# Fitting an antibody to the strands and loops of phage IKe G5P

How does an antibody grip a surface where acids, bases and greasy side chains lie side by side? Covering a hydrophobic patch is usually favorable, but covering its charged neighbors strips away water that polar partners must replace. That is the problem at this site on G5P, the DNA-binding protein of Salmonella phage IKe.

The target sequence: MLTVEIHDSQVSVKERSGVSQKSGKPYTIREQEAYIDLGGVYPALFNFNLEDGQQPYPAGKYRLHPASFKINNFGQVAVGRVLLESVK

The starting antibody Fv: VH: QVQLVQSGAEVKKPGASVKVSCKASGYDIDDYSLHWVRQAPGQGLEWMGRIIPFIGTTKYAPRLQDRVTMTRDTSTSTVYMELSSLRSEDTAVYYCARKWLYYLDYWGQGTTVTVSS VL: DVVMTQSPLSLPVTLGQPASISCKSSQSLLNSDGINLLNWFQQRPGQSPRRLIYWASNRDSGVPDRFSGSGSGTDFTLKISRVEAEDVGVYYCMQNIQWPLTFGQGTRLEIK

The predicted pose of the binder on its target:
């Protein structure tokens, strides 16, 4: 599972900007929207960050690459930066 | 290229069990859930349940959950559906179908199970 | 369980004329993302079902544009703008907003 679909309507980059309350520095977040299959009745809508200069993923079928996951400070599996690889 | 090929027709007596296989090719079965849907003669479609082959977890229709078992063998890319304590009303064509996100996109050819005394 | 009710159950149509099939659900199929979780399937005589429409109105790849779906919430419609001989079969709606997945009773389309 952990399969992801990007529809034709989801191939654009959503950008938002602001000033960090922690650092006081400006930031830009580049996101893409997709649907993920978590084993429920229907997939969940979610957003994930893109790297600076990264093109949005084209419409298609994907799975989460294992490098998307990290271990947090409590020793728990957590999602880091979402990385997708194509499936048939 | 994606194909789901099911085992052949079965004739059973009431009280027996039947095990239908569904062999997948053209894709990795660990990427998709596999669903079973049946159709009694001249009637509509009834969802029986699904298995997530990667981890082997199942969800069954409440009407059938006491009698249905779904298993997989990932080494042969095959999913199985077993229905026990057969009754005449279990006479049907049994389909396996692959689910991608919102929809069942590929269906097997169907397996006819006839339950008669 | 979500009950899916189709009408008509039998639909004789003259070749080349339009056809319209209704599907009503016992509860809303609209999820929190604004998606209607309603599917349409076609089953030609002697064949397995095939998907036609997902999300109430999105045609599957390879489905002719004479097929269209519409509706929202509890009321949905499948339309065929010009019926062809190959369209003979039974049409089913299915909801996937909650377990168990449930189908309508089917609408048998025939050429009269």
């Amino acid at each position: 599972m952990l399969t992801v679909e990007i529809h034709d309507s989801q191939v654009s980059v959503k950008e938002r900007s602001g000033v960090s309350q922690k650092s006081g520095k400006p930031y830009t977040i580049r996101e893409q929207e997709a649907y993920i299959d978590l084993g429920g009745v229907y997939p969940a809508l979610f957003n994930f960050n893109l790297e600076d200069g990264q093109q949005p993923y084209p419409a298609g079928k994907y799975r989460l690459h294992p490098a998307s996951f990290k271990i947090n400070n409590f020793g728990q599996v957590a999602v880091g930066r979402v990385l997708l690889e194509s499936v048939k | 290229q994606v194909q789901l090929v099911q085992s052949g027709a079965e004739v059973k007596k009431p009280g027996a069990s039947v095990k239908v296989s569904c062999k997948a090719s053209g894709y990795d079965i660990d990427d998709y859930s596999l669903h079973w849907v049946r159709q009694a003669p001249g009637q509509g479609l009834e969802w029986m349940g699904r298995i997530i082959p990667f981890i082997g977890t199942t969800k069954y229709a409440p009407r059938l959950q006491d009698r249905v078992t779904m298993t997989r063998d990932t080494s042969t890319s095959t999913v199985y559906m077993e229905l026990s304590s057969l009754r005449s009303e279990d006479t049907a064509v049994y389909y396996c179908a692959r689910k991608w996100l919102y929809y069942l996109d590929y269906w097997g050819q169907g397996t006819t199970v006839t339950v008669s005394s | 369980d979500v009950v899916m009710t189709q009408s008509p159950l039998s639909l004789p149509v003259t070749l080349g004329q339009p056809a319209s099939i209704s599907c009503k659900s016992s509860q809303s199929l609209l999820n929190s993302d604004g998606i209607n979780l309603l599917n349409w399937f076609q089953q030609r005589p002697g064949q397995s079902p095939r998907r036609l429409i997902y999300w109430a109105s999105n045609r599957d790849s390879g489905v002719p544009d004479r097929f269209s779906g519409s509706g929202s919430g509890t009321d949905f419609t499948l339309k065929i703008s010009r019926v062809e001989a190959e369209d003979v079969g039974v049409y089913y709606c299915m909801q996937n907003i909650q377990w168990p997945l449930t189908f309508g009773q089917g609408t048998r389309l025939e050429i009269k």

Every structure and every effect on binding here comes from computer prediction, with nothing measured. Numbering is sequential along each chain. Antibody residues carry the prefix VH or VL, and unprefixed residues belong to the target. Each design is built on and compared with the current lead, initially the starting Fv.

## The heavy-chain loops

What comes of VH D30I + VH R50T + VL Q98V? The modelled interface deteriorates slightly, and the edits are dropped. In the lead, VH Asp30 makes a backbone-to-backbone hydrogen bond with Met1, VH Arg50 bonds to the Gly39 backbone, and VL Gln98 grazes Val41. Threonine probably lacks the reach to replace arginine, but the new arrangement is too uncertain to confirm this.

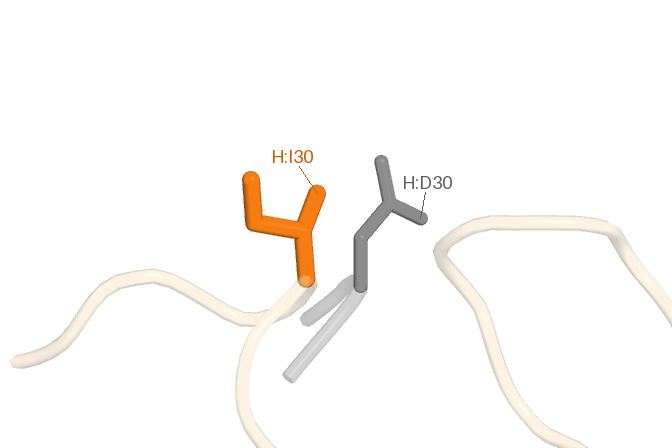
VH D30I is shown with the old side chain gray and the new one orange; target residues, blue in these close-ups, are too distant to appear here. Only one of the repeated predictions is pictured each time, with dashes for its possible hydrogen bonds; the text follows the consensus of the predictions, so the two can differ.

And VH S33F, a ring in place of a small CDR-H1 side chain? It brings a predicted loss, so serine stays. VH Ser33 only brushes Met1. Phenylalanine may be too bulky for this spot, although the edited complex cannot be modelled reliably.

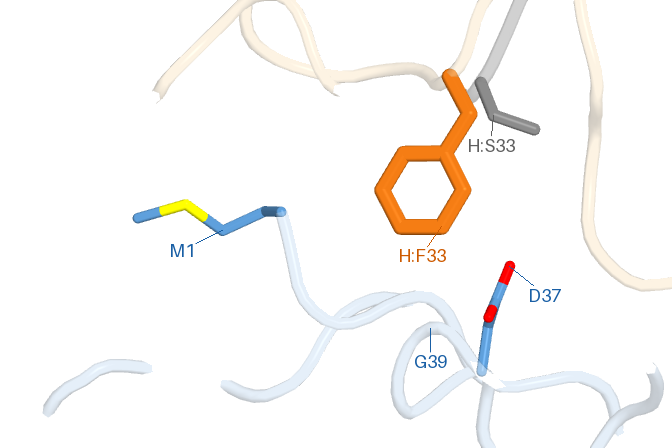
VH S33F is shown with target Met1, Asp37 and Gly39.

How does VH Y32H + VH W100F + VL D33K fare? The prediction is about level, and the lead stands. VH Tyr32 originally bonds to the Lys88 backbone, and VL Asp33 rests against Leu45. In CDR-H3, VH Trp100 covers Thr3, Val4, Glu5, Lys61 and Val87 and hydrogen-bonds to Glu5. Phenylalanine cannot donate that bond, and without a dependable new structure the tolerance goes unexplained.

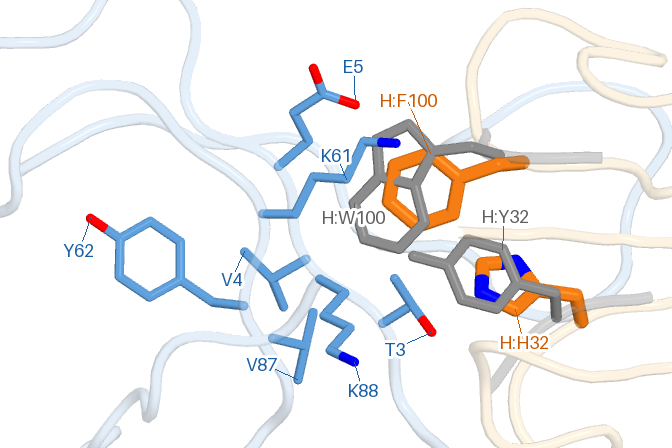
VH W100F + VH Y32H appear with target residues including Thr3, Glu5, Lys61 and Lys88.

What about the next position along, with VH L101F? The modelled interface is essentially unchanged, and leucine remains. VH Leu101 lies against Glu5, Asp37 and Pro43. Where the ring would settle is unclear, but aromatic bulk apparently adds little.

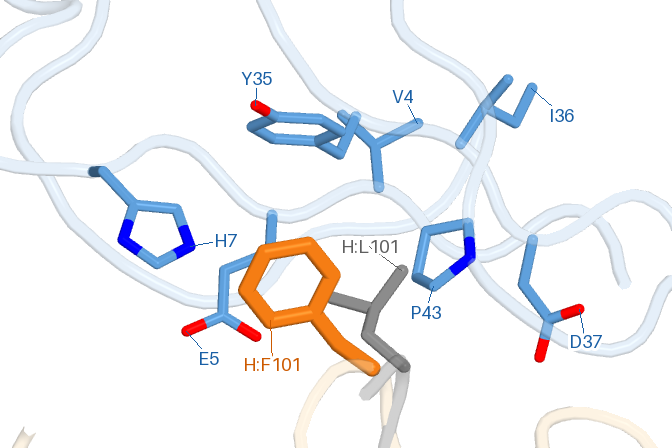
VH L101F appears with target residues including Glu5, Tyr35, Asp37 and Pro43.

## The light chain beside Tyr42 and Leu45

What happens with VL L37E + VL D60A, adding an acid to CDR-L1 and removing one from CDR-L2? A slight predicted gain makes this the current lead. VL Glu37 leans on Tyr42 as leucine did, while VL position 60 has no lasting contact in either form. Elsewhere, VL Tyr54 gains a hydrogen bond to His7, VL Asn96 bonds to the Val41 backbone, and VH Tyr102 meets Glu5, while VH Asp30 loses its bond to Met1. This suggests a small resettling of the interface, which neither edit can claim alone.

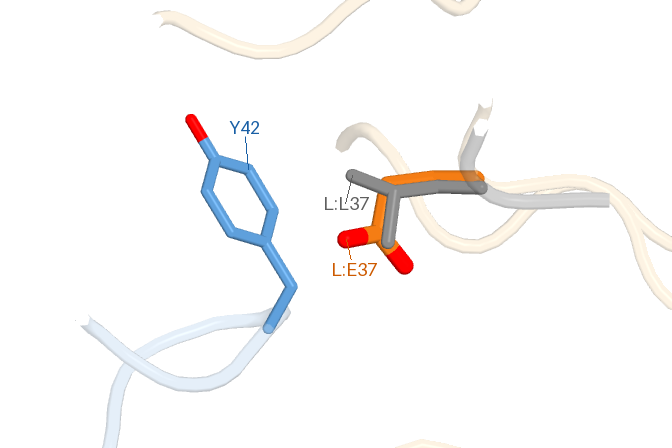
VL L37E is shown beside target Tyr42.

Does lengthening a CDR-L1 acid, VL D33E, matter? The prediction hardly moves, and the edit is set aside. Both acids contact Leu45. The VH Asp30 bond to Met1 returns, VL Ile35 meets Tyr35 and VL Asn96 nestles against Val41, yet these additions bring no net benefit.

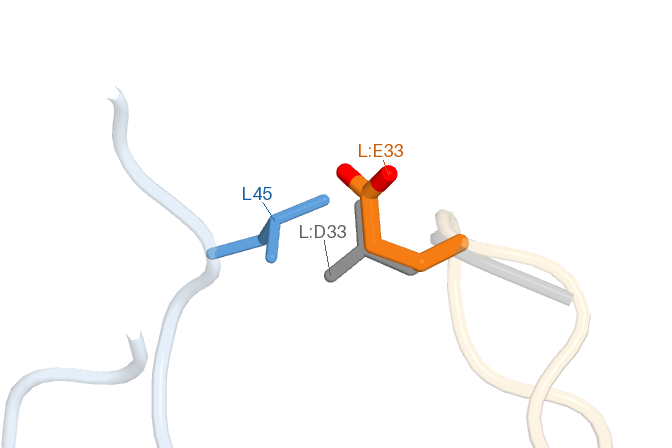
VL D33E is shown beside target Leu45.

## The heavy chain against the strands

Where does VH D31M + VH W100Y + VL N58H take us? The modelled interface deteriorates, and the lead holds. There, VH Asp31 forms a salt bridge with Arg63 and contacts Val87, VH Trp100 spans Thr3, Glu5 and Lys61 while bonding to Glu5, and VL Asn58 skims His7. Methionine cannot form a salt bridge, and tyrosine has a smaller ring with a differently placed donor. Either could contribute, but the new geometry is unresolved.

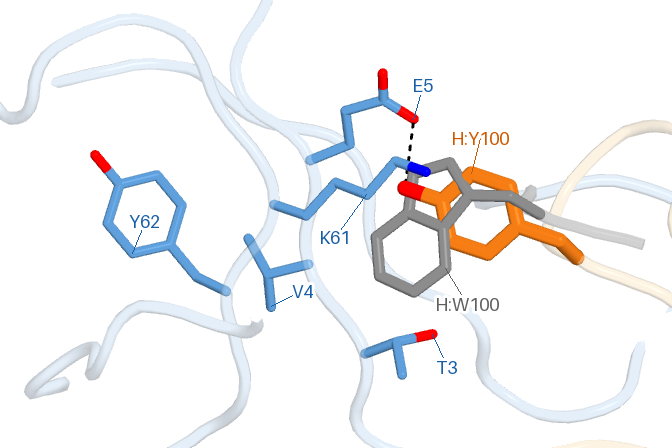
VH W100Y appears with target Thr3, Val4, Glu5, Lys61 and Tyr62.

What does an unbranched side chain do, in VH L101M? The modelled interface improves, and the edit is carried forward. Methionine keeps leucine's contacts with Glu5, Asp37 and Pro43 and extends to Thr3, Val4, Tyr35 and Ile36. VL Asp33 gains a hydrogen bond to the Leu45 backbone, while VH Arg50 loses its bond to Gly39. Since phenylalanine brought no gain, flexible reach probably matters more than size: methionine can bend along the strands as a rigid ring cannot.

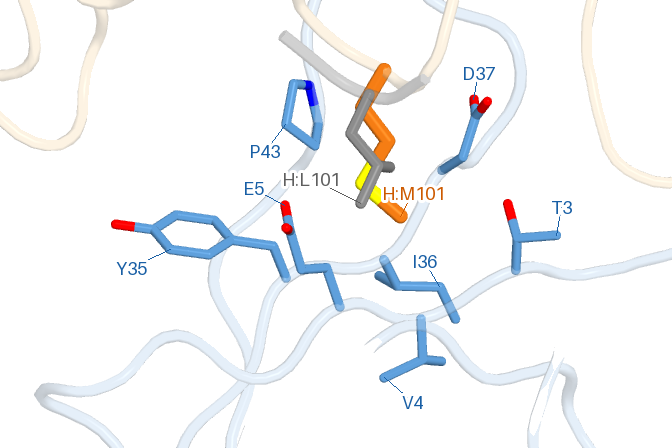
VH L101M appears with target Thr3, Val4, Glu5, Tyr35, Ile36, Asp37 and Pro43.

What should we expect from VH F54L + VH W100F + VL E37L? The predicted loss is large, and none is kept. VH Leu54 only grazes Met1, where phenylalanine sat firmly. VH Phe100 retains Glu5 and Lys61 but gives up Thr3 and the Glu5 hydrogen bond, while VL Leu37 still meets Tyr42. CDR-H1 also slips off Val87, and new backbone bonds to Met1 and Gly39 do not compensate. The missing indole is a plausible cause, but VH W100F appeared earlier in a neutral design, and VL E37L undoes part of a gain, so the blame cannot be assigned.

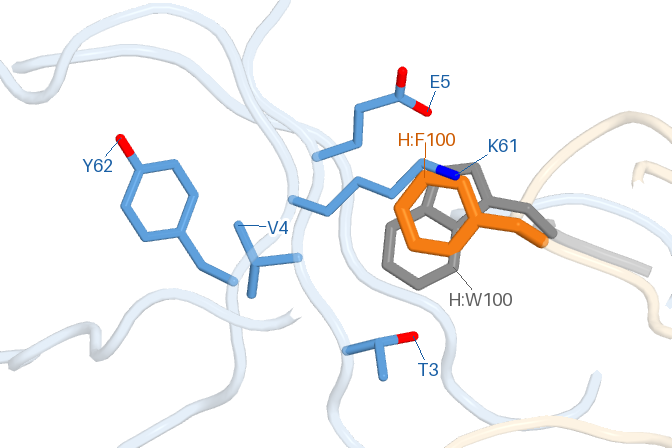
VH W100F is shown with target Thr3, Val4, Glu5, Lys61 and Tyr62.

How do the hydrophobic swaps VH I29F + VH L34M + VH I52L play out? They yield a predicted gain and become the current lead. None of these CDR-H1 and CDR-H2 positions holds a steady target contact just before or after the change. Nearby VH Asp28, however, now lies against Lys88 and bonds to its backbone. The edits may reshape the loops from within, though their separate roles are unknown.

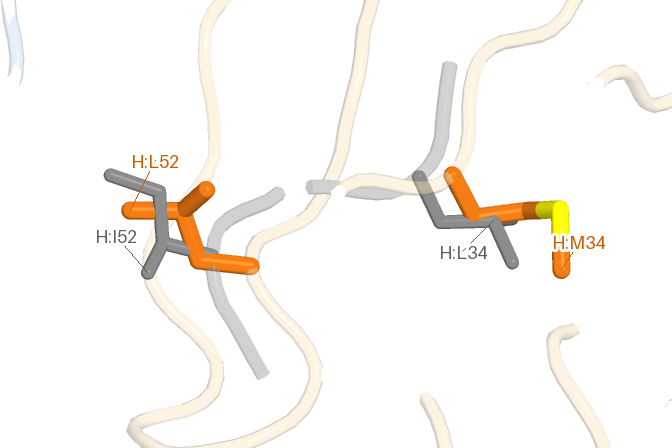
VH I52L + VH L34M are shown, with no target residue near enough to draw.

What if we introduce beta-branched residues with VH M101V + VL N31V + VL W55I? The modelled interface deteriorates sharply, and the design is discarded. In the lead, VH Met101 stretches from Thr3 to Pro43, VL Asn31 meets Tyr42, and VL Trp55 lies against His7 and Tyr35. No trustworthy new structure emerges, but valine presumably lacks methionine's reach, and isoleucine offers no broad aromatic face.

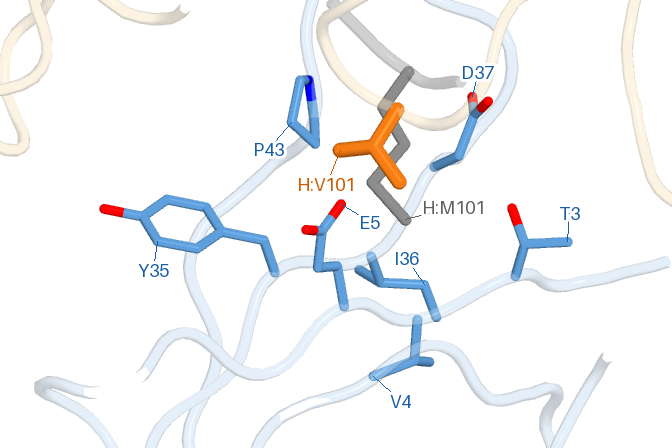
VH M101V appears with target residues including Thr3, Glu5, Ile36 and Pro43.

And the added charges of VH Y102R + VL Q98E? There is no clear predicted gain or loss, so the lead stays. VH Arg102 keeps the Pro43 contact but loses tyrosine's hydrogen bonds to Glu5 and His7. VH Tyr103 now bonds to Glu5 and VL Tyr54 to His7, which may offset the change. VL position 98 remains at the fringe of Val41.

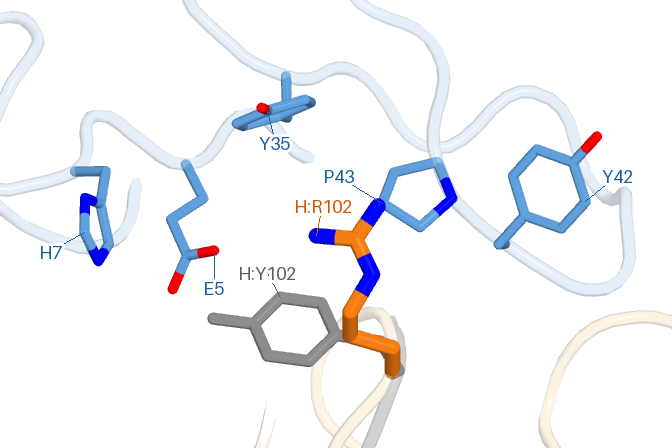
VH Y102R appears with target Glu5, His7, Tyr35, Tyr42 and Pro43.

## CDR-H2 and the light-chain loops

What does VH T57E do in CDR-H2? The modelled interface holds level, and the edit is not adopted. Neither side chain engages the target consistently, so the acid probably faces solvent. VL Trp55 loses contact with His7 at no evident cost.

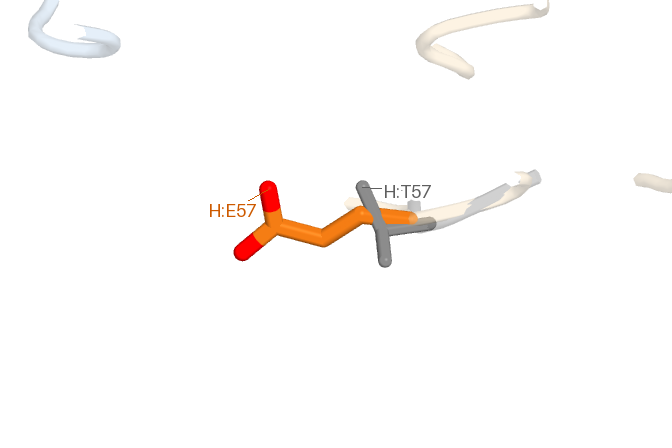
VH T57E is shown, with no target residue in drawing range.

How about shortening a CDR-L1 side chain with VL L30V? The prediction is much the same, and leucine is retained. Neither residue has a stable target contact. VH Asp31 gains a bond to the Met1 backbone and VH Ile55 settles against Met1, without shifting the balance.

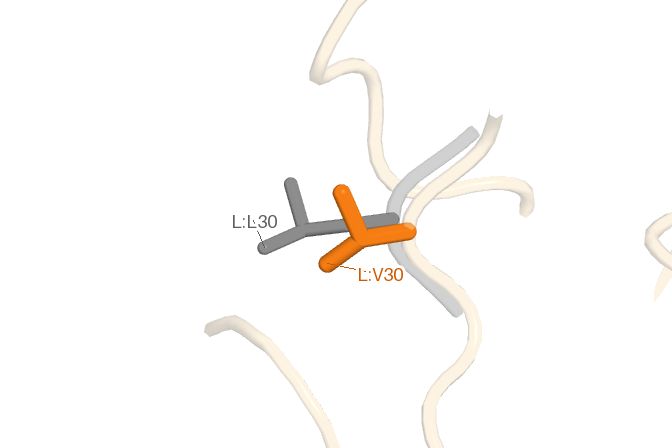
VL L30V is shown, with no target residue close enough to include.

What follows from VL L101M, in CDR-L3? A predicted loss, so the lead is unchanged. Methionine presses against Val41, which leucine only brushed, and VL Asn96 also closes on Val41. Across the interface, VH Asp28 no longer rests against Lys88, and VH Tyr32 loses a hydrogen bond to Lys61. Extra length here may nudge the heavy chain away from its partners.

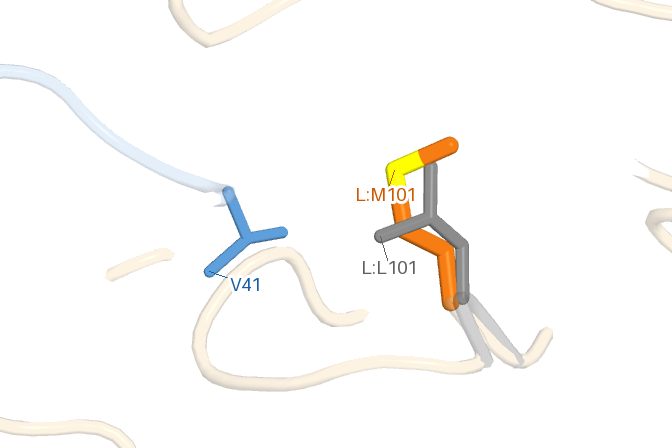
VL L101M is shown beside target Val41.

How does VH F54L + VL N96M compare? The modelled interface is about equal, and neither edit is kept. VH Leu54 again loosens the Met1 contact. VL Met96 forfeits asparagine's bond to the Val41 backbone and merely skims Val41 and Tyr42. Bonds from VH Arg50 to the Gly39 backbone and from VL Tyr54 to His7 may compensate. This suggests that VH F54L alone does not explain the earlier large loss.

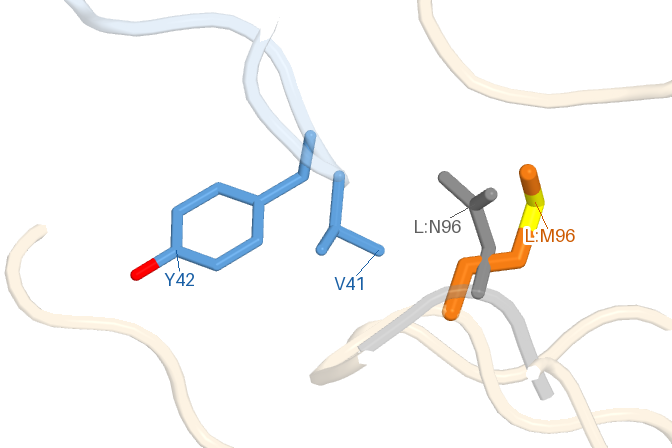
VL N96M is shown with target Val41 and Tyr42.

## The whole interface

The best design carries VH I29F + VH L34M + VH I52L + VH L101M + VL L37E + VL D60A. It shows a large predicted gain over the start, with moderate confidence in the modelled interface.

Its sequence: VH: QVQLVQSGAEVKKPGASVKVSCKASGYDFDDYSMHWVRQAPGQGLEWMGRILPFIGTTKYAPRLQDRVTMTRDTSTSTVYMELSSLRSEDTAVYYCARKWMYYLDYWGQGTTVTVSS VL: DVVMTQSPLSLPVTLGQPASISCKSSQSLLNSDGINELNWFQQRPGQSPRRLIYWASNRASGVPDRFSGSGSGTDFTLKISRVEAEDVGVYYCMQNIQWPLTFGQGTRLEIK

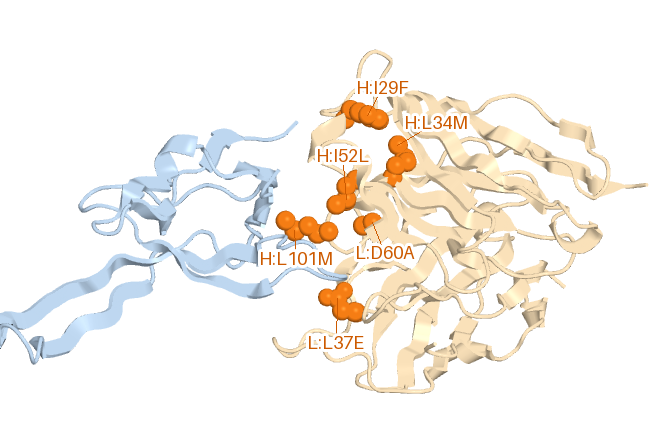
The final complex is shown with the target pale blue, the antibody pale orange and side chains that differ from the start as orange spheres.

So what does this target want? The predictions favor a CDR-H3 that combines surface coverage with polar partners. Flexible VH Met101 follows the strands, the only gain traced to a single edit. VH Trp100 and VH Tyr102 supply rings that hydrogen-bond to Glu5, although a neighbor can apparently stand in for the tyrosine. VH Lys99 bonds to the Val41 backbone.

Around this center, the favored design sets acids opposite bases: VH Asp28 and VH Asp31 at Arg63, and VH Asp105 at Lys61. VL Trp55 covers His7 and Tyr35, while polar VL Asn31 and VL Glu37 flank Tyr42. Hydrophobic VH Phe29, VH Met34 and VH Leu52 are favored as a group, probably as loop supports.

The predictions argue against a large ring at VH position 33 and methionine at VL position 101. Less certainly, because those edits came in combinations, they also discourage shrinking VH Trp100, VH Met101 or VL Trp55, or removing the charge from VH Asp31.